# Reading the interface between a minibinder and a NUDIX protein

The target, a NUDIX domain-containing protein from Bacilli: MIWKKWRCPFIRNRSAVVIVQNGRVALMKRVRNNEVYYVFPGGGIEPSETPEEAAKREAFEELGVLVKVGQCMSEIEYEGIQYFFEADITGGIFGAGQGEELTDVNDTRGTYLPVWIDMTALTTIDVRPREVTVKITSNSASKKNPNQLR

The starting design, a 91-residue minibinder: SRPLSPNESIRLPDGLPITLRQIRRYVAEFAEEGGAEELARDPDALTRYVFRERLISKGDSPDEAERAAREDVAELSPEKRARLRRFAAAQ

Modelled complex:
């Protein structure tokens, strides 16, 4: 009843980037409600965007970097479809473009910050979704193959 | 008073960023879906919609997003609430 007062919530498709550089992966560290976990940079696909265009836009918005978007390495169905694209940084400044915070640092409701995480640490932290994390970890244990990371 | 850029952003109380372009899109969606009548009854309706849709875009379920958006709106200072309204109005 409540969420149907005037319309149903939208289900939105999303795009994310998988950027691996110098043995590290670019992630967003999300802290909320005393929970800490990591997600791949990304977000909802806007009208008239392709999934690839959304991935590029989100990399710039969340990481401050320009990327060349490569192959879609995974599609995961969860409240819509989330696409994961391999991507390489071609410019920008990692961490740039963070907006002004709305919350007091001492009253931490949540944070959402870009970080580089060593590939060997991915099994010791909560990285979501796990399916993509497993793929990345498996590829690092064997020779990297563009066809497998696409 | 400087011009607002489409990529200018603020962070929501949960730390998630939102750009002026994204706010404009959510504002347009809200209006297209008949939100103006709800806004007349609840001055926070548009802000809550923007927060909820941003959370959904980051992967929260609709129920989680609705609950979180209500909490986040309740925590906004008057200054931050006014800043979001200004972003929504700037087109």
């Amino acid at each position: 009843m409540i969420w149907k007062k005037w319309r149903c919530p939208f289900i939105r498709n999303r795009s994310a980037v998988v950027i691996v550089q110098n043995g590290r992966v670019a992630l967003m560290k999300r802290v909320r409600n005393n929970e800490v976990y990591y997600v791949f940079p990304g977000g909802g696909i806007e009208p008239s965007e392709t999934p690839e265009e959304a991935a590029k836009r989100e990399a710039f918005e969340e990481l401050g970097v320009l990327v060349k978007v490569g192959q879609c390495m995974s599609e995961i169905e969860y409240e819509g479809i989330q696409y994961f694209f391999e991507a390489d940084i071609t410019g920008g400044i990692f961490g740039a473009g963070q907006g002004e915070e709305l919350t007091d640092v001492n009253d931490t409701r949540g944070t959402y910050l870009p970080v580089w995480i060593d590939m060997t640490a991915l099994t010791t932290i909560d990285v979501r979704p796990r399916e993509v994390t497993v793929k990345i970890t498996s590829n690092s244990a064997s020779k990297k193959n563009p066809n497998q990371l696409r | 008073s400087r011009p607002l850029s489409p990529n200018e952003s603020i962070r929501l109380p949960d730390g998630l960023p939102i750009t002026l372009r994204q706010i404009r899109r959510y504002v347009a969606e809200f209006a297209e879906e008949g939100g103006a009548e709800e806004l007349a009854r609840d001055p926070d309706a548009l802000t809550r919609y923007v927060f909820r849709e941003r959370l959904i875009s980051k992967g929260d379920s609709p129920d989680e997003a609705e609950r979180a958006a209500r909490e986040d709106v309740a925590e906004l200072s008057p200054e931050k609430r006014a800043r979001l309204r200004r972003f929504a109005a700037a087109q």

The site on the target combines strand residues such as R30, R32 and Y112, a helix bearing E61 and E62, and loops around W6–R12 and E100–G110. Every structure and outcome here is a computational prediction, and none comes from an assay.

Each mutant is built on the best design so far, called the parent sequence, and compared with it. Residues belong to the binder unless marked as the target's.

## The first strand and the helical face

Would R11S/E33Q/I56E be considered an affinity-maturing change?

Result: No, it erodes predicted affinity. R11, on the first strand, hydrogen-bonds to target Q98 and Y112 and pairs its backbone with target E100 and L102, whereas serine only grazes that loop. In helix 3, E56 trades packing on target R12 for a place near the like-charged target E79. Either could outweigh the new contact of Q33 with target W6.

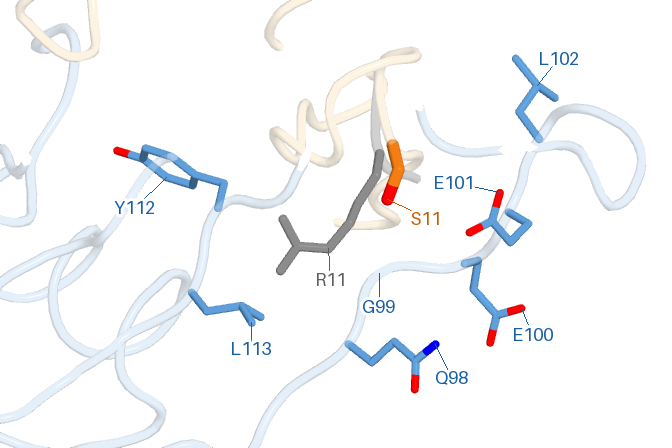
R11S, with the old side chain gray, the new one orange and target residues, including Q98, E101 and Y112, blue. Each close-up shows one of several predicted models, with close polar atoms joined by dashes; the text goes by what most predictions agree on, which may be fewer bonds.

With I10L/E53K/K58Y, does the binder become less sticky toward the target?

Result: Yes, it is predicted to be far less sticky. No reliable bound arrangement emerges, so only the old contacts offer clues. I10 rests on target L102, while in helix 3, E53 pairs with target R12 and K58 with target E58 and E62. Reversing one charge and removing the other plausibly spoils that match.

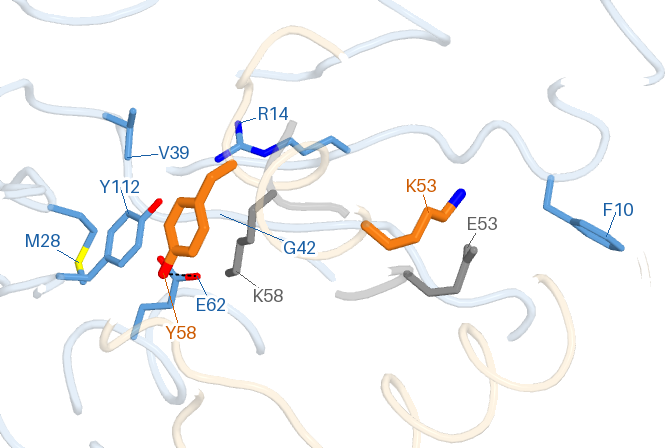
K58Y and E53K, with target R14, G42, E62 and Y112.

Does binding rise after N7V/G15Q/S57K?

Result: No, computed binding falls steeply, again without a dependable pose. N7 and G15 only brush the target, but S57 shares a backbone hydrogen bond with target G44. Lysine may crowd that close approach, or the second strand may need glycine's flexibility.

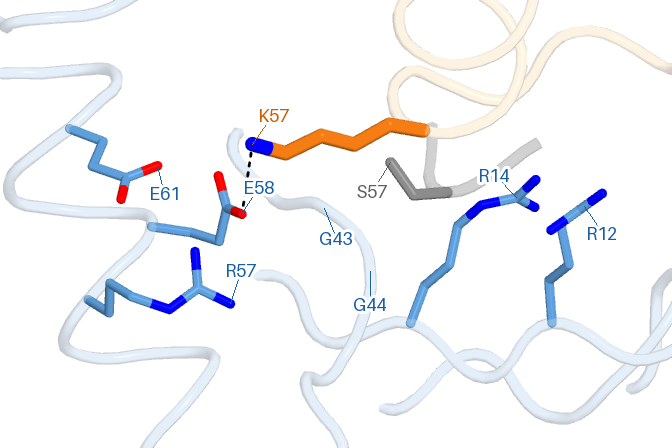
S57K, with target R14, G43, G44 and E61.

Is P13L/Y26R/E75F likely to make the binder stickier?

Result: No, predicted binding is about unchanged. In a shifted pose, loop residue L13 lies against target T103, D107 and R109, and F75 in helix 4 also meets the latter two. In helix 1, position 26 loses its packing on target R12, and E29 its salt bridge there. Gains and losses may cancel, and the parent sequence stays.

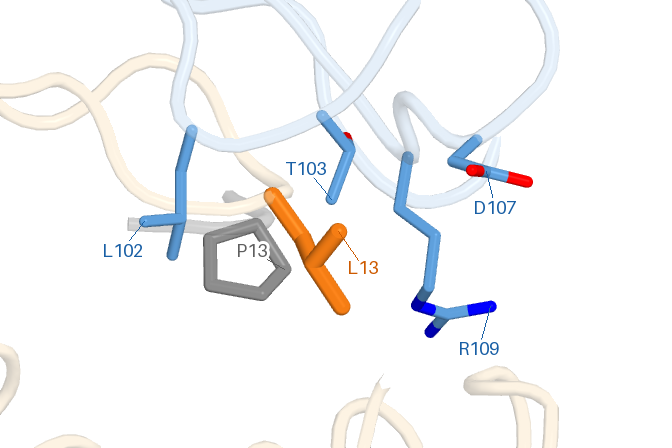
P13L, with target L102, T103, D107 and R109.

## The aromatic patch and the second strand

Is binding better after Y26W/F30W/Y49L, or not?

Result: It is predicted to be much worse. In the parent sequence, Y26 leans on target R12, while F30 and Y49 contact target W6. The mutant cannot be placed with confidence. Bulkier rings in helix 1 and a lost ring in helix 3 may distort this patch or the binder's own packing.

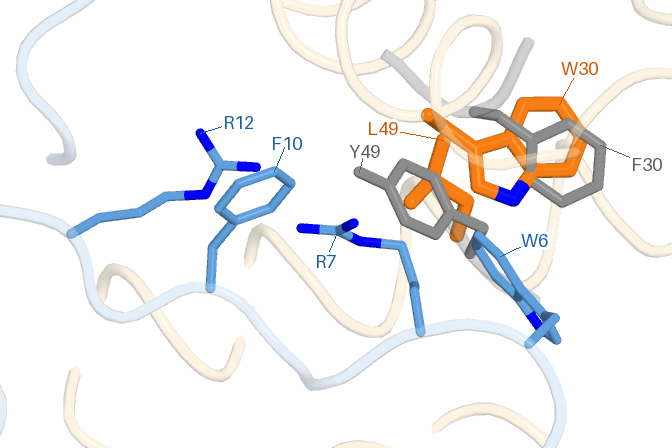
Y49L and F30W, laid onto the earlier design's pose, with target W6, F10 and R12.

Would P17I/R25A/Y26R count as affinity maturation?

Result: No, modelled affinity stays roughly flat. Position 17, on the second strand, lets go of target Y112. A25 removes a positive charge near target R12, but R26 introduces another, perhaps just relocating the repulsion. None of these substitutions is kept.

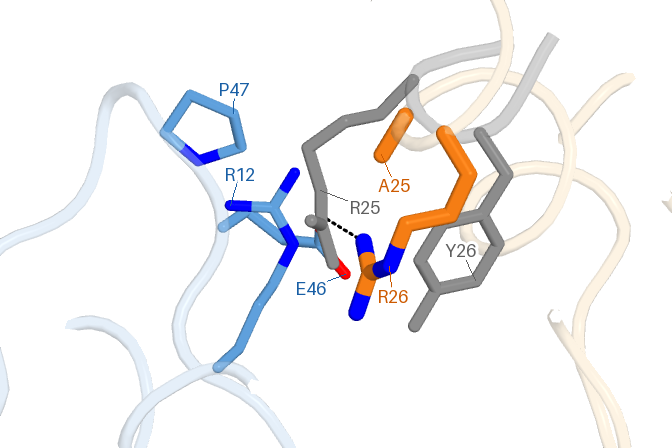
R25A and Y26R, with target R12, E46 and P47.

Does L16Y/G35W/K80L leave the binder less sticky?

Result: Yes, less sticky in the prediction. Y16 keeps the second strand against target Y112 and reaches target E61 and E62, but the pose moves and P17 loses its contact. L80 in helix 5 gives up target L102, and W35 finds no lasting partner. Added bulk may displace as much as it gains.

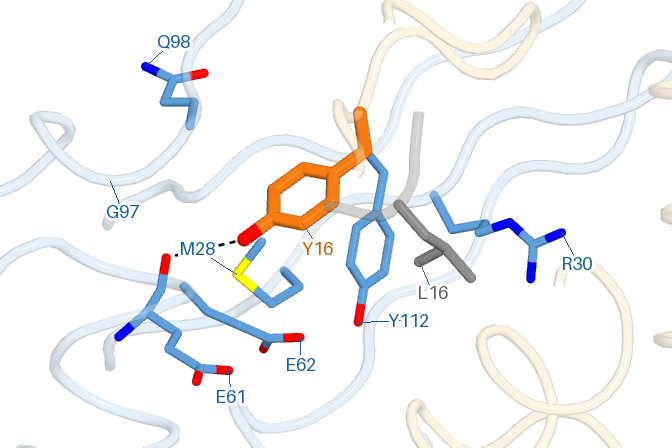
L16Y, with target E61, E62 and Y112.

## The first strand and the binder's loops

Does binding rise with R11Y/D14A/K80R?

Result: No, it is computed to fall. Y11 contacts only target G99 in place of arginine's network. Loop residue A14 cannot form aspartate's salt bridges to target R30 and R32, and R80 leaves target L102. Any of these losses could contribute.

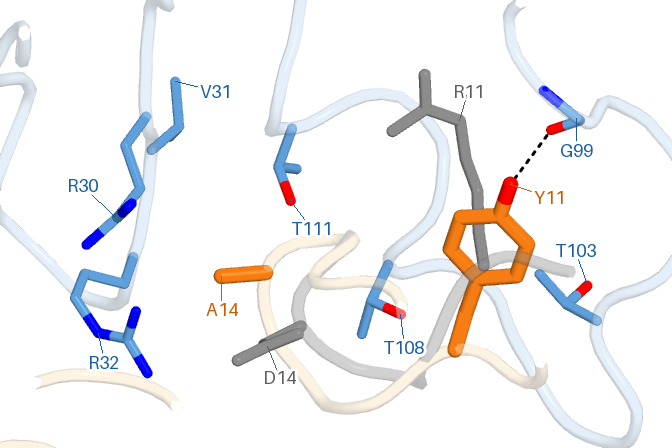
R11Y and D14A, with target R30, R32, G99 and T111.

Is I10N/I56A/G59W likely to give a stickier binder?

Result: No, it is expected to be less sticky. N10 still meets target L102, and loop residue W59 gains packing on target R14, A16, V39, Q82 and F84. However, positions 56 and 53 stop packing against target R12. The contacts do not clearly explain the decline.

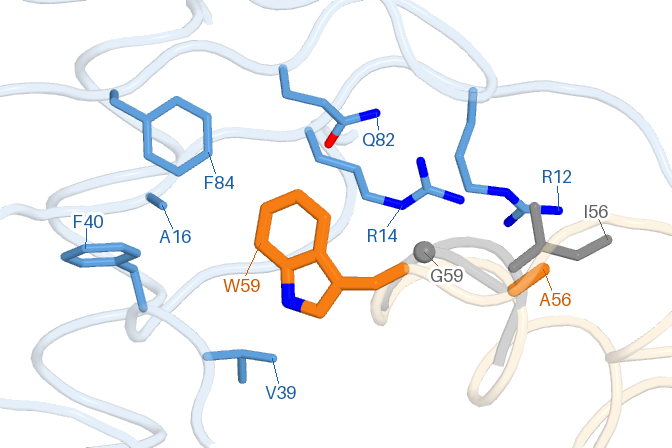
G59W and I56A, with target R12, R14, V39 and F84.

Is binding better after R11E/L12E/Y49E, or not?

Result: No, predicted binding is worse. E49 still touches target W6, but neither new glutamate on the first strand holds a contact, and the binder shifts. Repulsion from target E100 and E101 is a reasonable inference, on top of losing arginine's interactions.

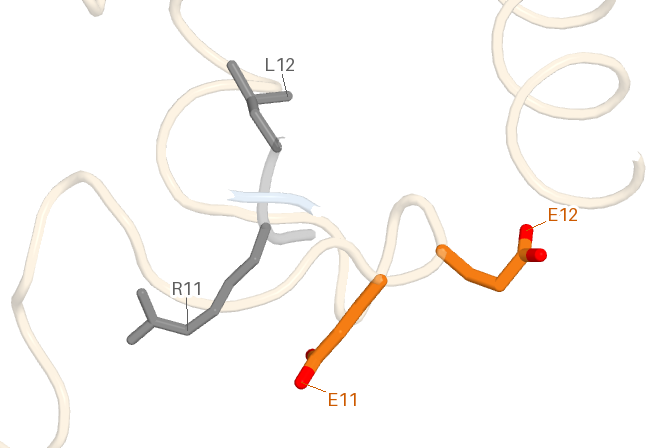
R11E and L12E, with the old binder laid onto the new pose and no target residue near enough to draw.

Would D14G/E33D/R41E be an affinity-maturing change?

Result: Yes, predicted affinity matures, and this becomes the parent sequence. G14 gives up the salt bridges to target R30 and R32, but its backbone now bonds with target R109 as well as T111. D33 moves from target F10 to W6, E41 has no stable partner, and F87 gains target L102. A more flexible loop may help, though no substitution is isolated.

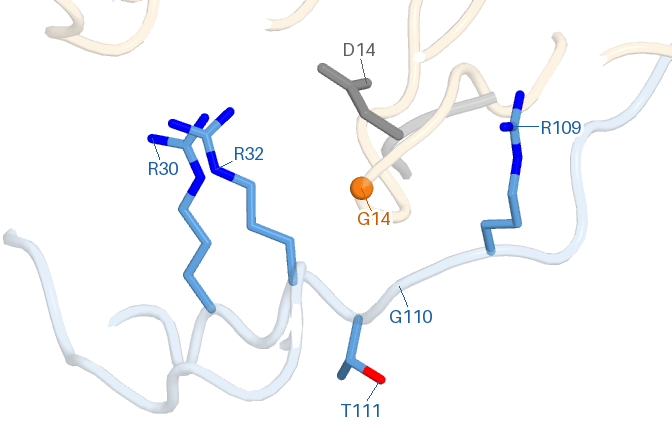
D14G, with target R30, R32, R109 and T111.

With E8M/G14D/A88L, does the binder become less sticky?

Result: No, it is predicted to become stickier, and all three substitutions carry forward. Loop residue M8 keeps the packing on target L102 while removing a negative charge beside target E100. D14 regains target R30 and R32, and L88 makes no steady contact. Since position 14 has changed in both directions in improved mutants, the accompanying substitutions may matter more.

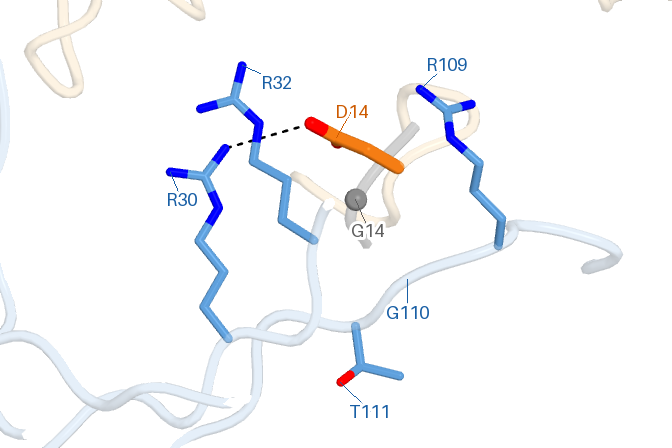
G14D, with target R30, R32, R109 and T111.

## The helices and their connecting loops

Does binding rise after P13M/T19Q/R21A?

Result: No, modelled binding falls sharply. R21 in helix 1 bridges to target E46 and E61, which alanine cannot do. M13 touches target T103 but lacks proline's backbone bond to target R109, and Q19 meets target R57. The pose moves and K58 loses target Y112, so the damage may extend beyond the substituted sites.

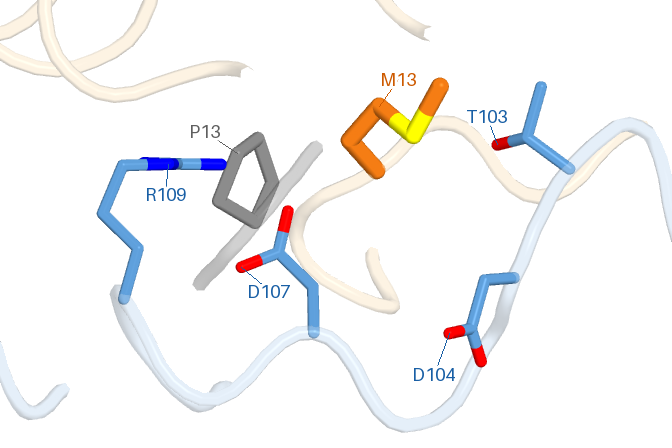
P13M, with the old binder laid onto the new pose, beside target T103, D107 and R109.

Is L20A/S61T/D72Y likely to make the binder stickier?

Result: Yes, it is predicted to be stickier, and it becomes the parent sequence. A20 has no regular target partner, T61 sits against target E79 as serine does, and Y72 in helix 4 gives up a salt bridge to target R109. These contacts explain little. The benefit may be indirect, as R83 and L84 in helix 5 gain packing on target D104 and V105.

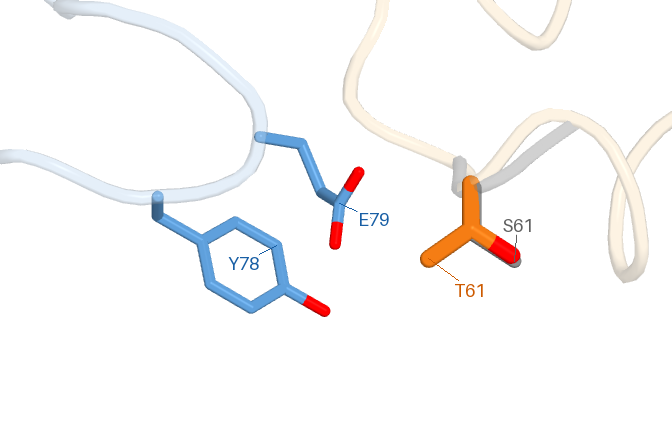
S61T, with target Y78 and E79.

Is binding better after R48Y/G59W/Y72D, or not?

Result: It is computed to be worse. Y48 in helix 3 skims target W6, W59 presses on target R14, V39 and Q82, and D72 recovers target R109. These gains do not account for the outcome. Both mutants carrying W59 fare worse, so losing this loop glycine may strain the backbone.

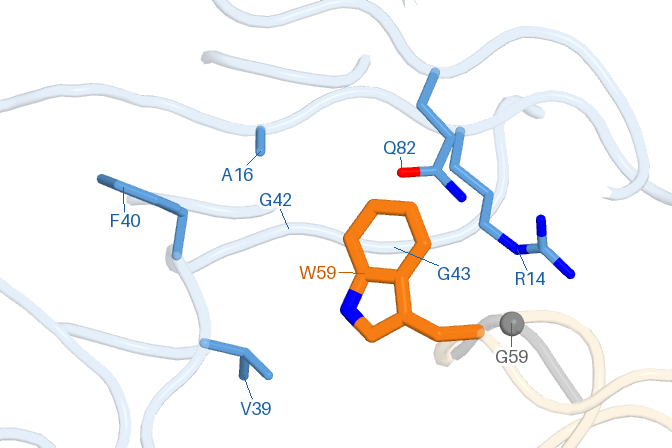
G59W, with target R14, V39 and Q82.

Would R11D/R21A/R83E mature affinity?

Result: No, it severely erodes predicted affinity. In the parent sequence, R11 pairs with target E101, R21 with target E46 and E61, and R83 with target D104. All three positions disengage, the pose shifts, and S9 loses its backbone pairing with target E100 and L102. Lost charge complementarity is the likely cause.

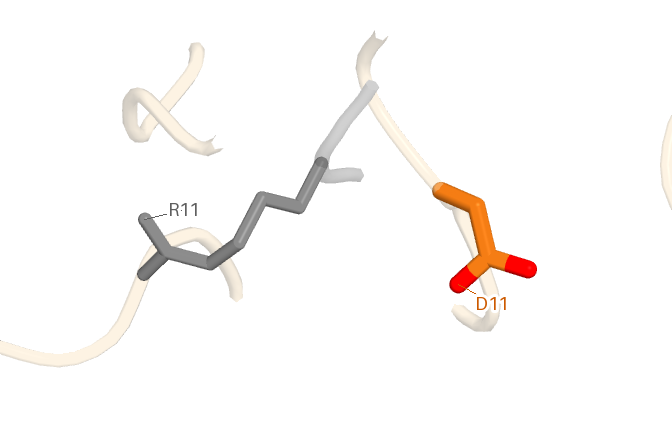
R11D, with the old binder laid onto the new pose and no target residue within drawing range.

## The whole interface

The best design carries E8M/L20A/E33D/R41E/S61T/D72Y/A88L, with D14 restored. Its interface is modelled with confidence, and its predicted binding is far better than that of the starting design.

Its sequence: SRPLSPNMSIRLPDGLPITARQIRRYVAEFAEDGGAEELAEDPDALTRYVFRERLISKGDTPDEAERAAREYVAELSPEKRARLRRFLAAQ

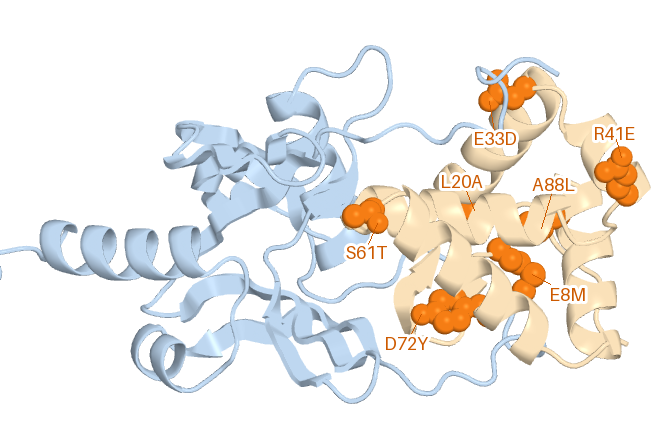
The final complex, with the target pale blue, the binder pale orange and side chains that differ from the start as orange spheres.

What does this target want from a binder? The predictions favor positive side chains facing its acidic patches: R11 at target E101, R21 at target E46 and E61, R54 and K58 at target E62, and R83 at target D104. Acidic residues suit its arginines, with E53 at target R12 and D14 at target R30 and R32, although glycine also appears at position 14 in an improved mutant.

They also favor nonpolar packing, with M8, I10 and F87 around target L102, L84 on target V105, and L16 and P17 on target Y112. Backbone hydrogen bonds from S9, P13 and S57 complete the fit.

Because substitutions come in groups, each warning is an inference. The predictions argue against replacing R11 or R21, disrupting the charges at 53 and 58, putting bulky residues at 57 or 59, and remodelling the aromatics at 26, 30 and 49 together. Extra contacts alone do not ensure better predicted binding.